Mutating a minibinder against FliW

The target is the flagellar assembly factor FliW from Chlamydiia.

Target sequence: MKAVDELKQRRLFVVDPIKKAIDKKTGLKSDKVVHFSEGLPAFEEVKDFVLINNKEEAPFLWIQAVSMPELAFVAIDPFLICPDYRPEITETDLKSLKVNKKEDVLILSIVNMKDHKAKCITTNLVGVILINWKEKLGKQAIIKNHQSYSIKYAVN

Starting binder sequence: MIIKKIITSSFTNKPRREFWEDLFEFVIEKIKKSPTISKEEKKKLIKELYSEKGLSVLVRLFIELILR

Computed backbone of the complex, before any changes:
Amino acid sequence: MKAVDELKQRRLFVVDPIKKAIDKKTGLKSDKVVHFSEGLPAFEEVKDFVLINNKEEAPFLWIQAVSMPELAFVAIDPFLICPDYRPEITETDLKSLKVNKKEDVLILSIVNMKDHKAKCITTNLVGVILINWKEKLGKQAIIKNHQSYSIKYAVN
Amino acid sequence: MIIKKIITSSFTNKPRREFWEDLFEFVIEKIKKSPTISKEEKKKLIKELYSEKGLSVLVRLFIELILR
Repeated sequence: MKAVDELKQRRLFVVDPIKKAIDKKTGLKSDKVVHFSEGLPAFEEVKDFVLINNKEEAPFLWIQAVSMPELAFVAIDPFLICPDYRPEITETDLKSLKVNKKEDVLILSIVNMKDHKAKCITTNLVGVILINWKEKLGKQAIIKNHQSYSIKYAVN
Repeated sequence: MIIKKIITSSFTNKPRREFWEDLFEFVIEKIKKSPTISKEEKKKLIKELYSEKGLSVLVRLFIELILR
């Protein structure tokens, strides 16, 4: 129950801005878009994403490409999956996101379910999604202590 | 698709639909393999997953059975 409560508390700050951006069926506003200046691996040319955090879909949220309806990633709060998760974010990554206060950065991990041989859910605890919600900037970053974690951490 | 209400979100696309379908199958397997859920409760939970409230049941069971 604690993990769900923590997700709900953190979600209140994220859900309101994102939900307002997509309340209209067709409406995405540029001021609600998160800019990934380096894109994402394999999709470096796609820069603009919106976070979709519907209450009915919690604890999952979507990182949806603005220009490509077929391109979306499902993400989750990694602390919900791994309560002892201690990601160390580099100063370089924080500066590239213009982060002044650590509470202004949202950390998400991409969820993968297409591993047919494992028939399991995994999440990437090494290459996390960092979002400065105030500046609307995002990137995928490799944590400094990546050797302590897995890119295919099993969600049991 | 059996789960009628899972895909009613305003920004649903094929990757999103496929995720919910995969999660649905995953949770059903966890229910079937659970050593602590009675056979009667397994039938009840699977029936609820196929109901009109299937999305809320799916998310609840994910939290209770998988995140726990």

All structures and outcomes here are computed, with each effect judged by comparing predicted interfaces rather than by measurement.

1. Where does the mutant with binder serine 56 to lysine and isoleucine 63 to valine stand in predicted binding against the starting design, our first template? Result: Ahead of it. Neither the old nor the new residue at binder position 56 holds a steady contact. Ile63 rests on target Val4 and Pro59, while the smaller Val63 keeps only Pro59. These contacts do not explain the gain. Both mutations enter the template.

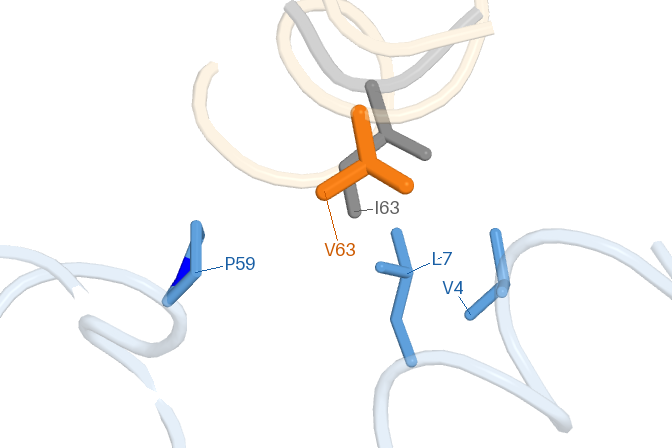
Binder isoleucine 63 to valine beside target Val4, Leu7 and Pro59, with the old side chain gray, the new one orange and target residues blue. These views use one predicted model apiece and draw its polar contacts as dashes; the text follows the consensus of the predictions, so the two can differ.

2. Can the mutant with arginine 16 to tryptophan and phenylalanine 26 to lysine out-bind the template? Result: No, it is predicted to fall short. In the template's second helix, Arg16 forms a salt bridge with target Glu57 and leans on target Trp62, while Phe26 meets target Cys120 and Ile121. The mutant cannot be placed reliably. Removing a charge pair or putting charge against a hydrophobic patch could each be responsible. The template stays.

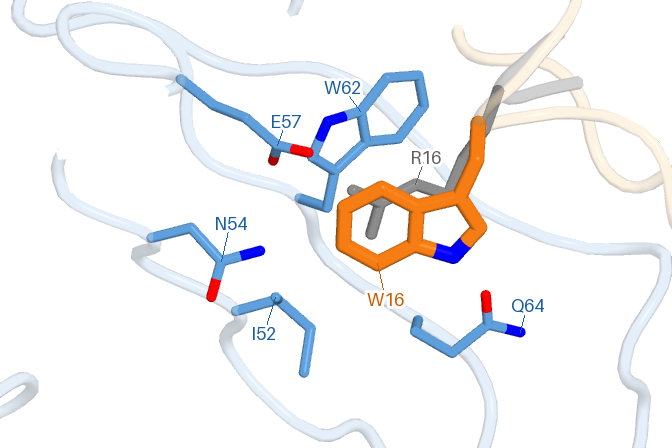
Arginine 16 to tryptophan, laid onto the template's pose near target Glu57 and Trp62.

3. Is phenylalanine 19 to methionine predicted to strengthen or weaken binding? Result: To weaken it greatly. Binder Phe19, in helix 2, nestles among target Phe60, Trp62, Val74 and Met113, and with methionine no dependable binding mode emerges. This lone mutation keeps the position hydrophobic, which suggests that the pocket needs the broad, rigid ring as well. Phe19 is retained.

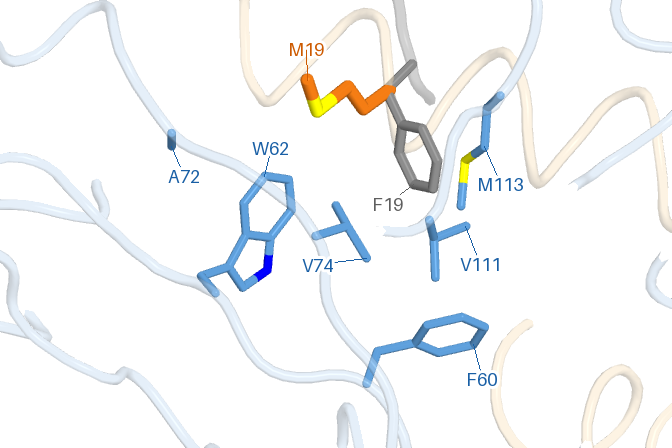
Phenylalanine 19 to methionine among target Phe60, Trp62, Val74 and Met113.

4. Does combining phenylalanine 11 to leucine with phenylalanine 62 to tyrosine enhance binding? Result: No, predicted binding drops sharply. The binder's loop residue Phe11 has no stable partner, but Phe62 in helix 4 sits against target Pro59, Phe60, Ile121 and Val155. The mutant's placement is uncertain. A hydroxyl in those nonpolar surroundings is the likelier cause, though it is not tested alone. Neither mutation is kept.

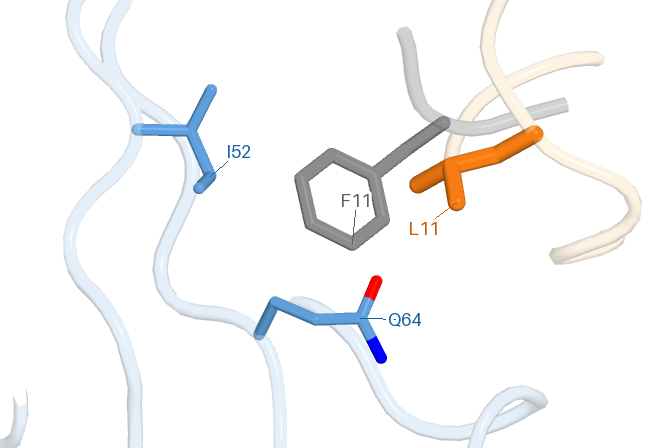
Phenylalanine 11 to leucine, overlaid on the template's pose near target Ile52 and Gln64.

5. How does the mutant with leucine 23 to histidine, glutamate 64 to arginine, isoleucine 66 to tyrosine and arginine 68 to leucine compare in affinity? Result: It is predicted to fall far short of the template. Binder Leu23 covers target Phe60, and binder Ile66 lies on target Val155 and Asn156. Binder Glu64 has no steady contact, and Arg68 only grazes target Ala3. No convincing complex forms, perhaps because two aliphatic contacts become more polar rings. All four are dropped.

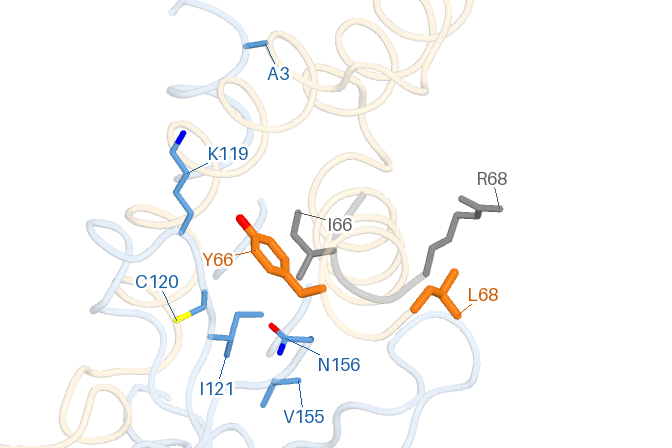
Isoleucine 66 to tyrosine and arginine 68 to leucine, with target Ala3, Val155 and Asn156.

6. Is predicted binding increased, decreased or unchanged by tryptophan 20 to tyrosine? Result: Greatly increased. Binder Trp20, in helix 2, packs against target Glu57, Phe60 and Trp62. Tyr20 gives up Phe60 but keeps the other two and hydrogen-bonds to both. The binder shifts, bringing its Pro15 onto target Ala72 and its Val59 onto target Phe60. A smaller ring tipped with a hydroxyl seems to suit this partly polar site and may let the neighbors settle. Tyr20 joins the template.

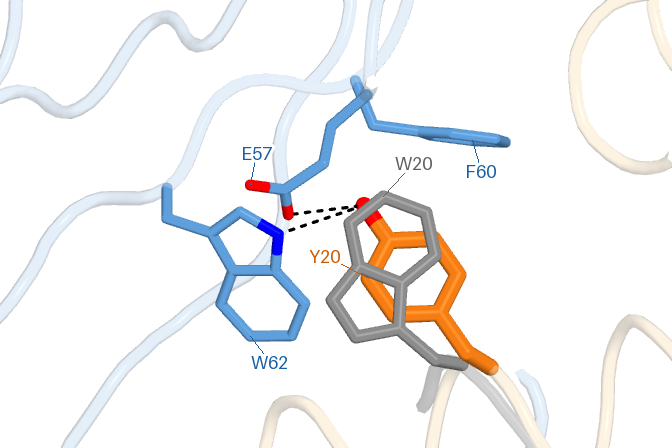
Tryptophan 20 to tyrosine beside target Glu57, Phe60 and Trp62.

7. Where does the mutant with leucine 23 to phenylalanine, valine 59 to lysine, phenylalanine 62 to tryptophan and leucine 67 to methionine stand? Result: Far behind the template in predicted binding. Binder Leu23, Val59 and Phe62 all touch target Phe60, while Leu67 only brushes the target. The mutant finds no clear docking position. Two larger rings and a charge may overcrowd the space around Phe60, but their effects cannot be separated. The template holds.

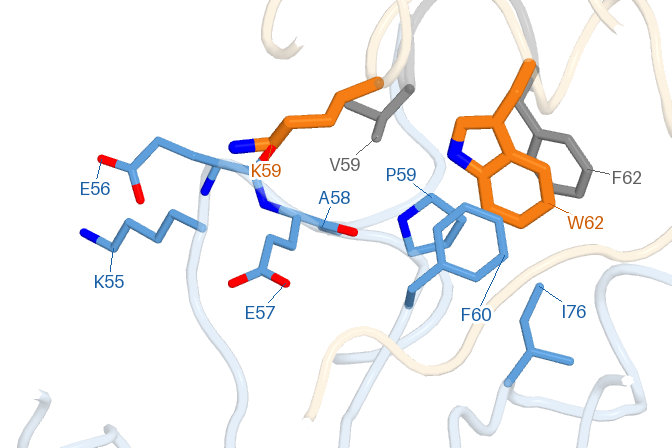
Phenylalanine 62 to tryptophan and valine 59 to lysine, laid onto the template's pose around target Glu57, Pro59 and Phe60.

8. Can the mutant with arginine 16 to methionine and phenylalanine 26 to proline out-bind the template? Result: No, it is predicted to fall far short. Methionine cannot reproduce Arg16's salt bridge with target Glu57. Proline removes the ring lying on target Met113, Lys119 and Ile121, and tends to break helices. Either could explain why no trustworthy arrangement appears. Both are discarded.

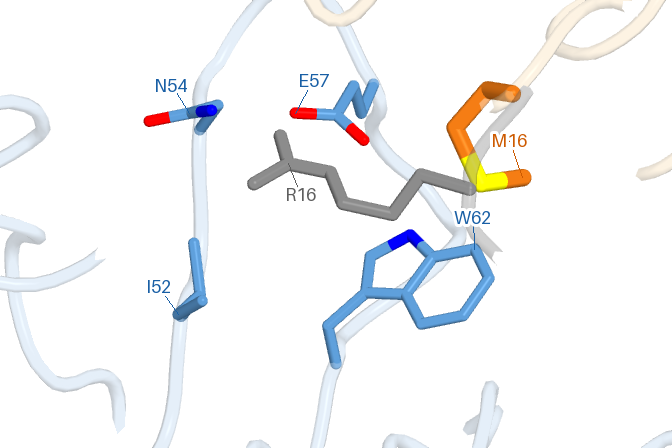
Arginine 16 to methionine, overlaid on the template's pose near target Glu57 and Trp62.

9. Is arginine 16 to isoleucine together with phenylalanine 19 to methionine predicted to strengthen or weaken binding? Result: To weaken it severely. The mutant gives up the charge pair with target Glu57 and the ring in the hydrophobic pocket, which now includes target Val111. Its position is unresolved. Met19 alone was already very costly, so this says little about Ile16. The template is unchanged.

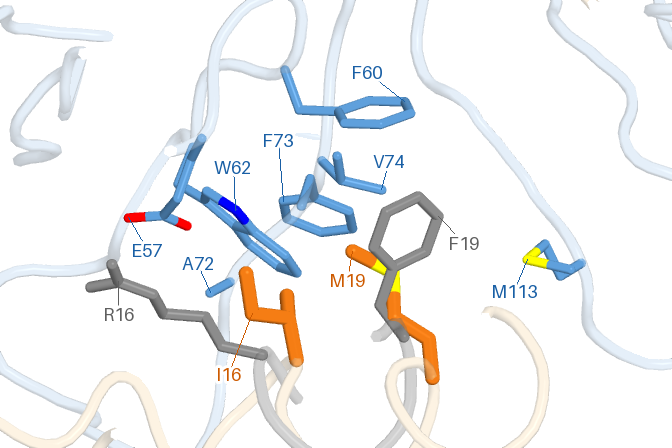
Phenylalanine 19 to methionine and arginine 16 to isoleucine, laid onto the template's pose near target Glu57, Phe60 and Trp62.

10. Does the mutant with asparagine 13 to serine, lysine 14 to tyrosine, tyrosine 20 to asparagine and aspartate 22 to tyrosine enhance binding? Result: No, it is expected to bind much less well. Binder Asn13, in a loop, hydrogen-bonds to target Gln64 and the backbone of target Pro69. Binder Lys14 skims target Glu70, and Asp22 touches target Met113. The mutant has no reliable fit. Shortening both Asn13 and Tyr20 plausibly puts their hydrogen-bond partners out of reach. Nothing carries forward.

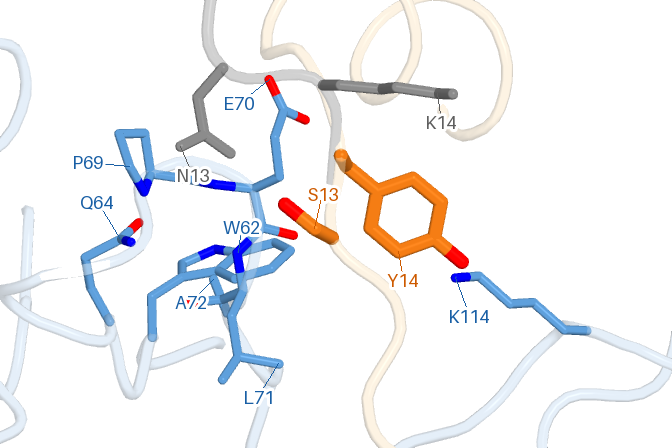
Lysine 14 to tyrosine and asparagine 13 to serine, overlaid on the template's pose near target Gln64, Pro69 and Glu70.

11. How does the mutant with lysine 14 to arginine, arginine 16 to isoleucine, leucine 65 to threonine and isoleucine 66 to tyrosine compare in affinity? Result: It is predicted to trail the template badly. Binder Lys14 and Leu65 hardly reach the target, so suspicion falls on losing Arg16's salt bridge and replacing Ile66 beside target Val155 and Asn156. No credible complex is available to tell these apart. The template stays.

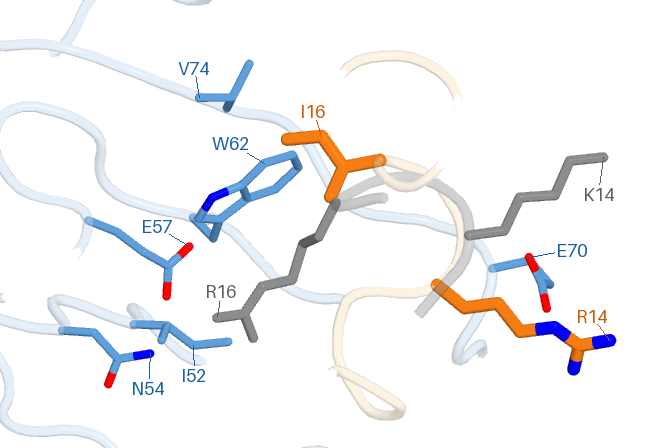
Arginine 16 to isoleucine and lysine 14 to arginine, laid onto the template's pose near target Glu57, Trp62 and Glu70.

12. Is predicted binding increased, decreased or unchanged by proline 15 to alanine, phenylalanine 26 to isoleucine, valine 59 to threonine and arginine 60 to glutamine? Result: Increased. Binder Thr59, in helix 4, keeps valine's packing on target Glu57 and Phe60 and adds hydrogen bonds to the backbone of target Glu56 and Ala58. Binder Ile26 retains the old ring's partners, Ala15 touches more lightly than proline, and position 60 stays without a steady contact. A hydroxyl on a valine-shaped side chain is an appealing explanation, though not isolated. All four enter the template.

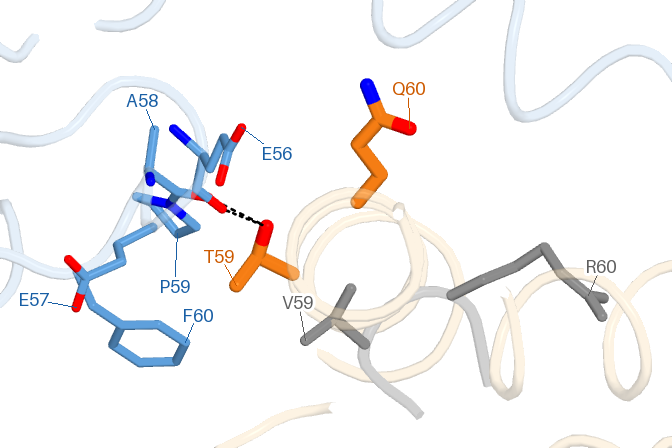
Valine 59 to threonine and arginine 60 to glutamine beside target Glu56, Glu57, Ala58 and Phe60.

13. Where does the mutant with phenylalanine 11 to alanine and arginine 16 to phenylalanine stand? Result: Far behind the template in predicted binding. Binder Phe11 now rests on target Glu57, and alanine loses that contact. Phe16 packs against target Trp62 and Ala72 but forfeits the salt bridge. The binder moves, linking its Asp22 to target His116 and its Glu25 to target Lys119, which apparently cannot compensate for two lost contacts with Glu57. Both mutations are dropped.

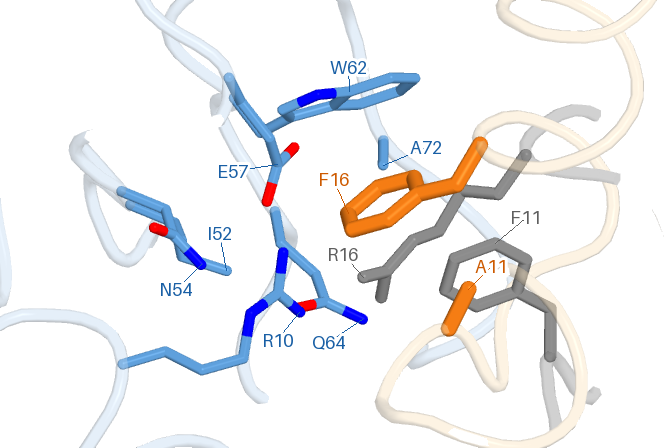
Arginine 16 to phenylalanine and phenylalanine 11 to alanine near target Glu57, Trp62 and Ala72.

14. Can the mutant with asparagine 13 to histidine and glutamate 64 to isoleucine out-bind the template? Result: No, it is predicted to fall short. Binder His13 loses asparagine's hydrogen bonds to target Gln64 and Pro69, and the pose changes. Binder Glu64 only grazes target Met1, Ala3 and Val4, and Ile64 makes no lasting contact. The lost hydrogen bonds look like the larger cost. The template holds.

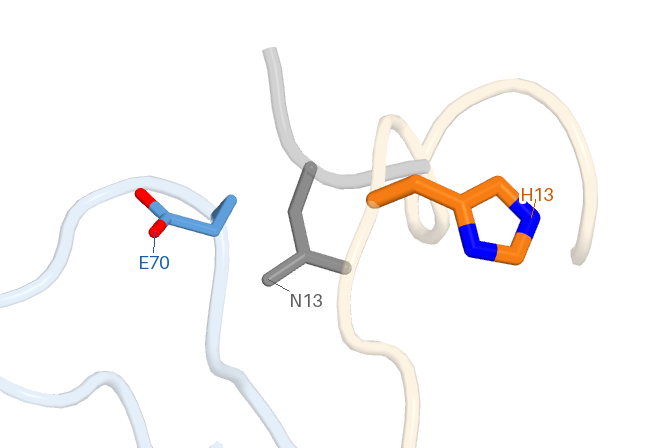
Asparagine 13 to histidine near target Glu70, with the old binder laid onto the new pose.

15. Is the mutant with asparagine 13 to histidine, phenylalanine 24 to methionine, serine 34 to aspartate and glutamate 64 to isoleucine predicted to strengthen or weaken binding? Result: To weaken it. In a shifted pose, binder Asp34 pairs with target Arg11, and binder Ile64 meets target Leu7, Lys8 and Arg11. Binder Phe11 and Glu25 also gain partners, while position 24 still has none. Yet Asn13's hydrogen bonds are again missing, suggesting that extra contacts need not replace well-placed ones. None is kept.

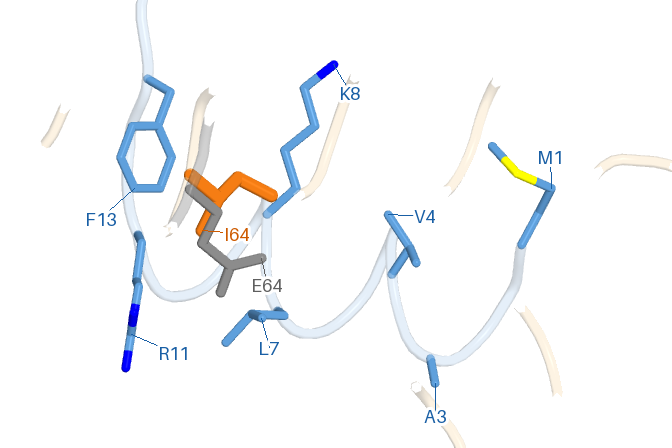
Glutamate 64 to isoleucine near target Leu7, Lys8 and Arg11.

16. Does glutamate 18 to lysine with threonine 59 to serine enhance binding? Result: No, it reduces predicted binding. Binder position 18 has no steady contact either way. As the binder shifts, Ser59 keeps the hydrogen bond to target Glu56's backbone but loses the one to Ala58 and the packing on Glu57 and Phe60. Threonine's methyl probably both packs and orients the hydroxyl, although the charge reversal may also matter. The template stays.

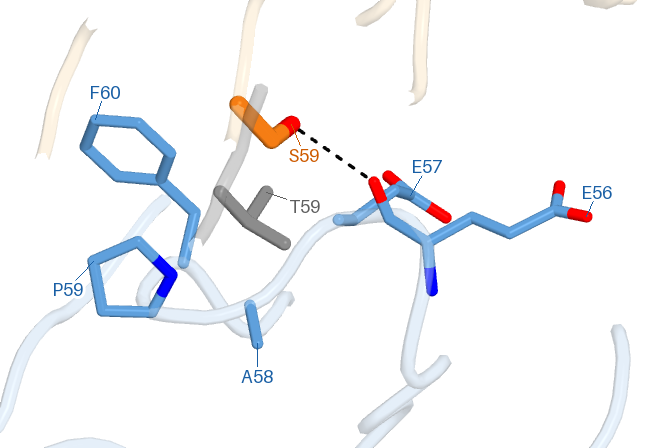
Threonine 59 to serine beside target Glu56, Glu57, Ala58 and Phe60.

17. How does the mutant with phenylalanine 19 to tyrosine, tyrosine 20 to aspartate, isoleucine 26 to serine and glutamate 64 to valine compare in affinity? Result: It is predicted to lag far behind the template. Tyr19 brings a hydroxyl to the hydrophobic pocket, Asp20 puts negative charge near target Glu57, and Ser26 removes most of a side chain lying on target Met113 and Ile121. Any of these might explain the lack of a settled pose, while binder position 64 is marginal. All are discarded.

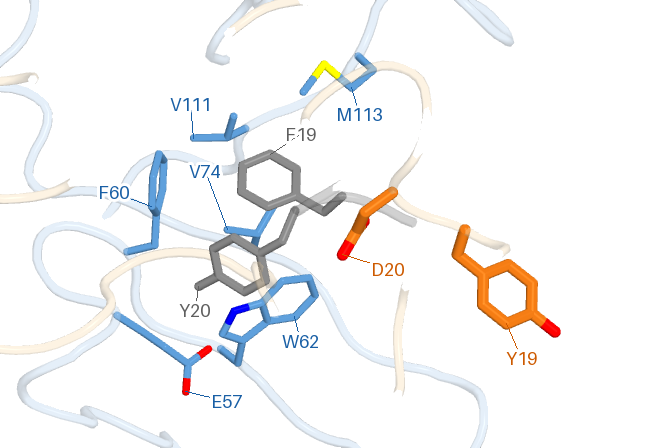
Phenylalanine 19 to tyrosine and tyrosine 20 to aspartate, overlaid on the template's pose near target Glu57, Phe60 and Trp62.

18. Is predicted binding increased, decreased or unchanged by leucine 23 to glutamate and valine 63 to lysine? Result: Greatly decreased. Binder Leu23 lies on target Phe60, and binder Val63 on target Leu7 and Pro59. The mutant cannot be docked with confidence. Both mutations put charge against nonpolar surface, where shedding water is likely to be costly. The template is unchanged.

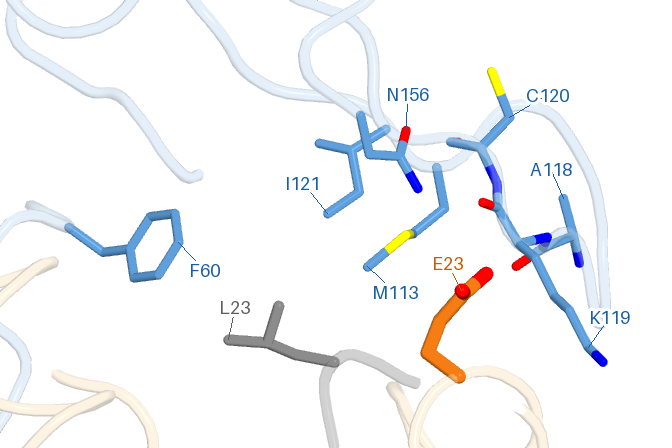
Leucine 23 to glutamate, laid onto the template's pose near target Phe60, Met113 and Ile121.

19. Where does the mutant with glutamate 64 to isoleucine and arginine 68 to asparagine stand? Result: About level with the template in predicted binding. Neither new side chain holds a steady contact, and a salt bridge between binder Glu25 and target Lys119 brings no clear benefit. Ile64 seems tolerated, which points toward His13 as the liability in mutants 14 and 15. The template is retained.

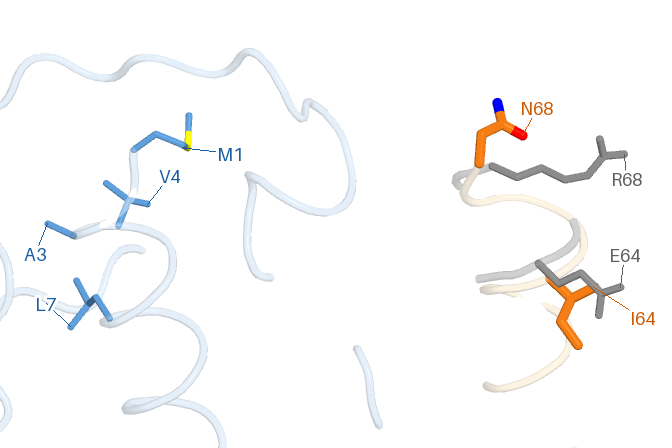
Glutamate 64 to isoleucine and arginine 68 to asparagine near target Met1, Ala3, Val4 and Leu7.

The best design is mutant 12, predicted to bind far better than the start, with a confidently modelled interface. It carries Ala15, Tyr20, Ile26, Lys56, Thr59, Gln60 and Val63.

Final binder sequence: MIIKKIITSSFTNKARREFYEDLFEIVIEKIKKSPTISKEEKKKLIKELYSEKGLKVLTQLFVELILR

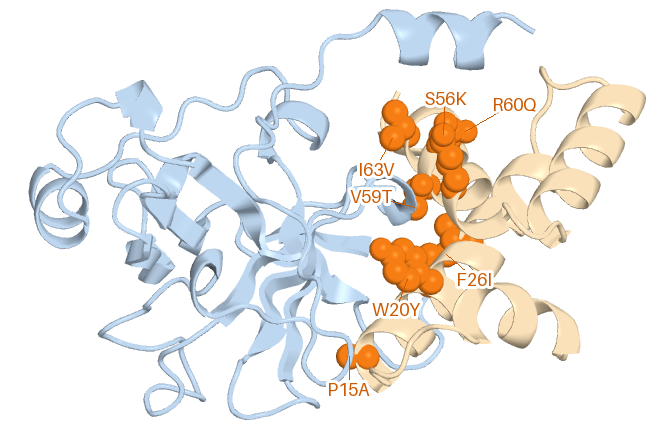
The final complex, with the target pale blue, the binder pale orange and side chains that differ from the start as orange spheres.

The predictions favor a binder whose second and fourth helices enclose target Phe60 with hydrophobic side chains: phenylalanine at binder positions 19 and 62 and leucine at 23. Aliphatic residues at 26, 63 and 66 extend that surface. They also favor precise polar contacts around target Glu57, with binder Arg16 supplying a salt bridge, Tyr20 hydrogen-bonding to Glu57 and Trp62, and Thr59 reaching the neighboring backbone. Binder Asn13 adds hydrogen bonds to target Gln64 and Pro69.

The predictions argue against removing the ring at binder position 19, replacing Arg16 or Asn13, trimming Thr59, or adding charge or bulk around target Phe60. Binder positions 64 and 68 appear more forgiving. Only the preferences at 19 and 20 rest on single mutations, and the others are inferred from combinations.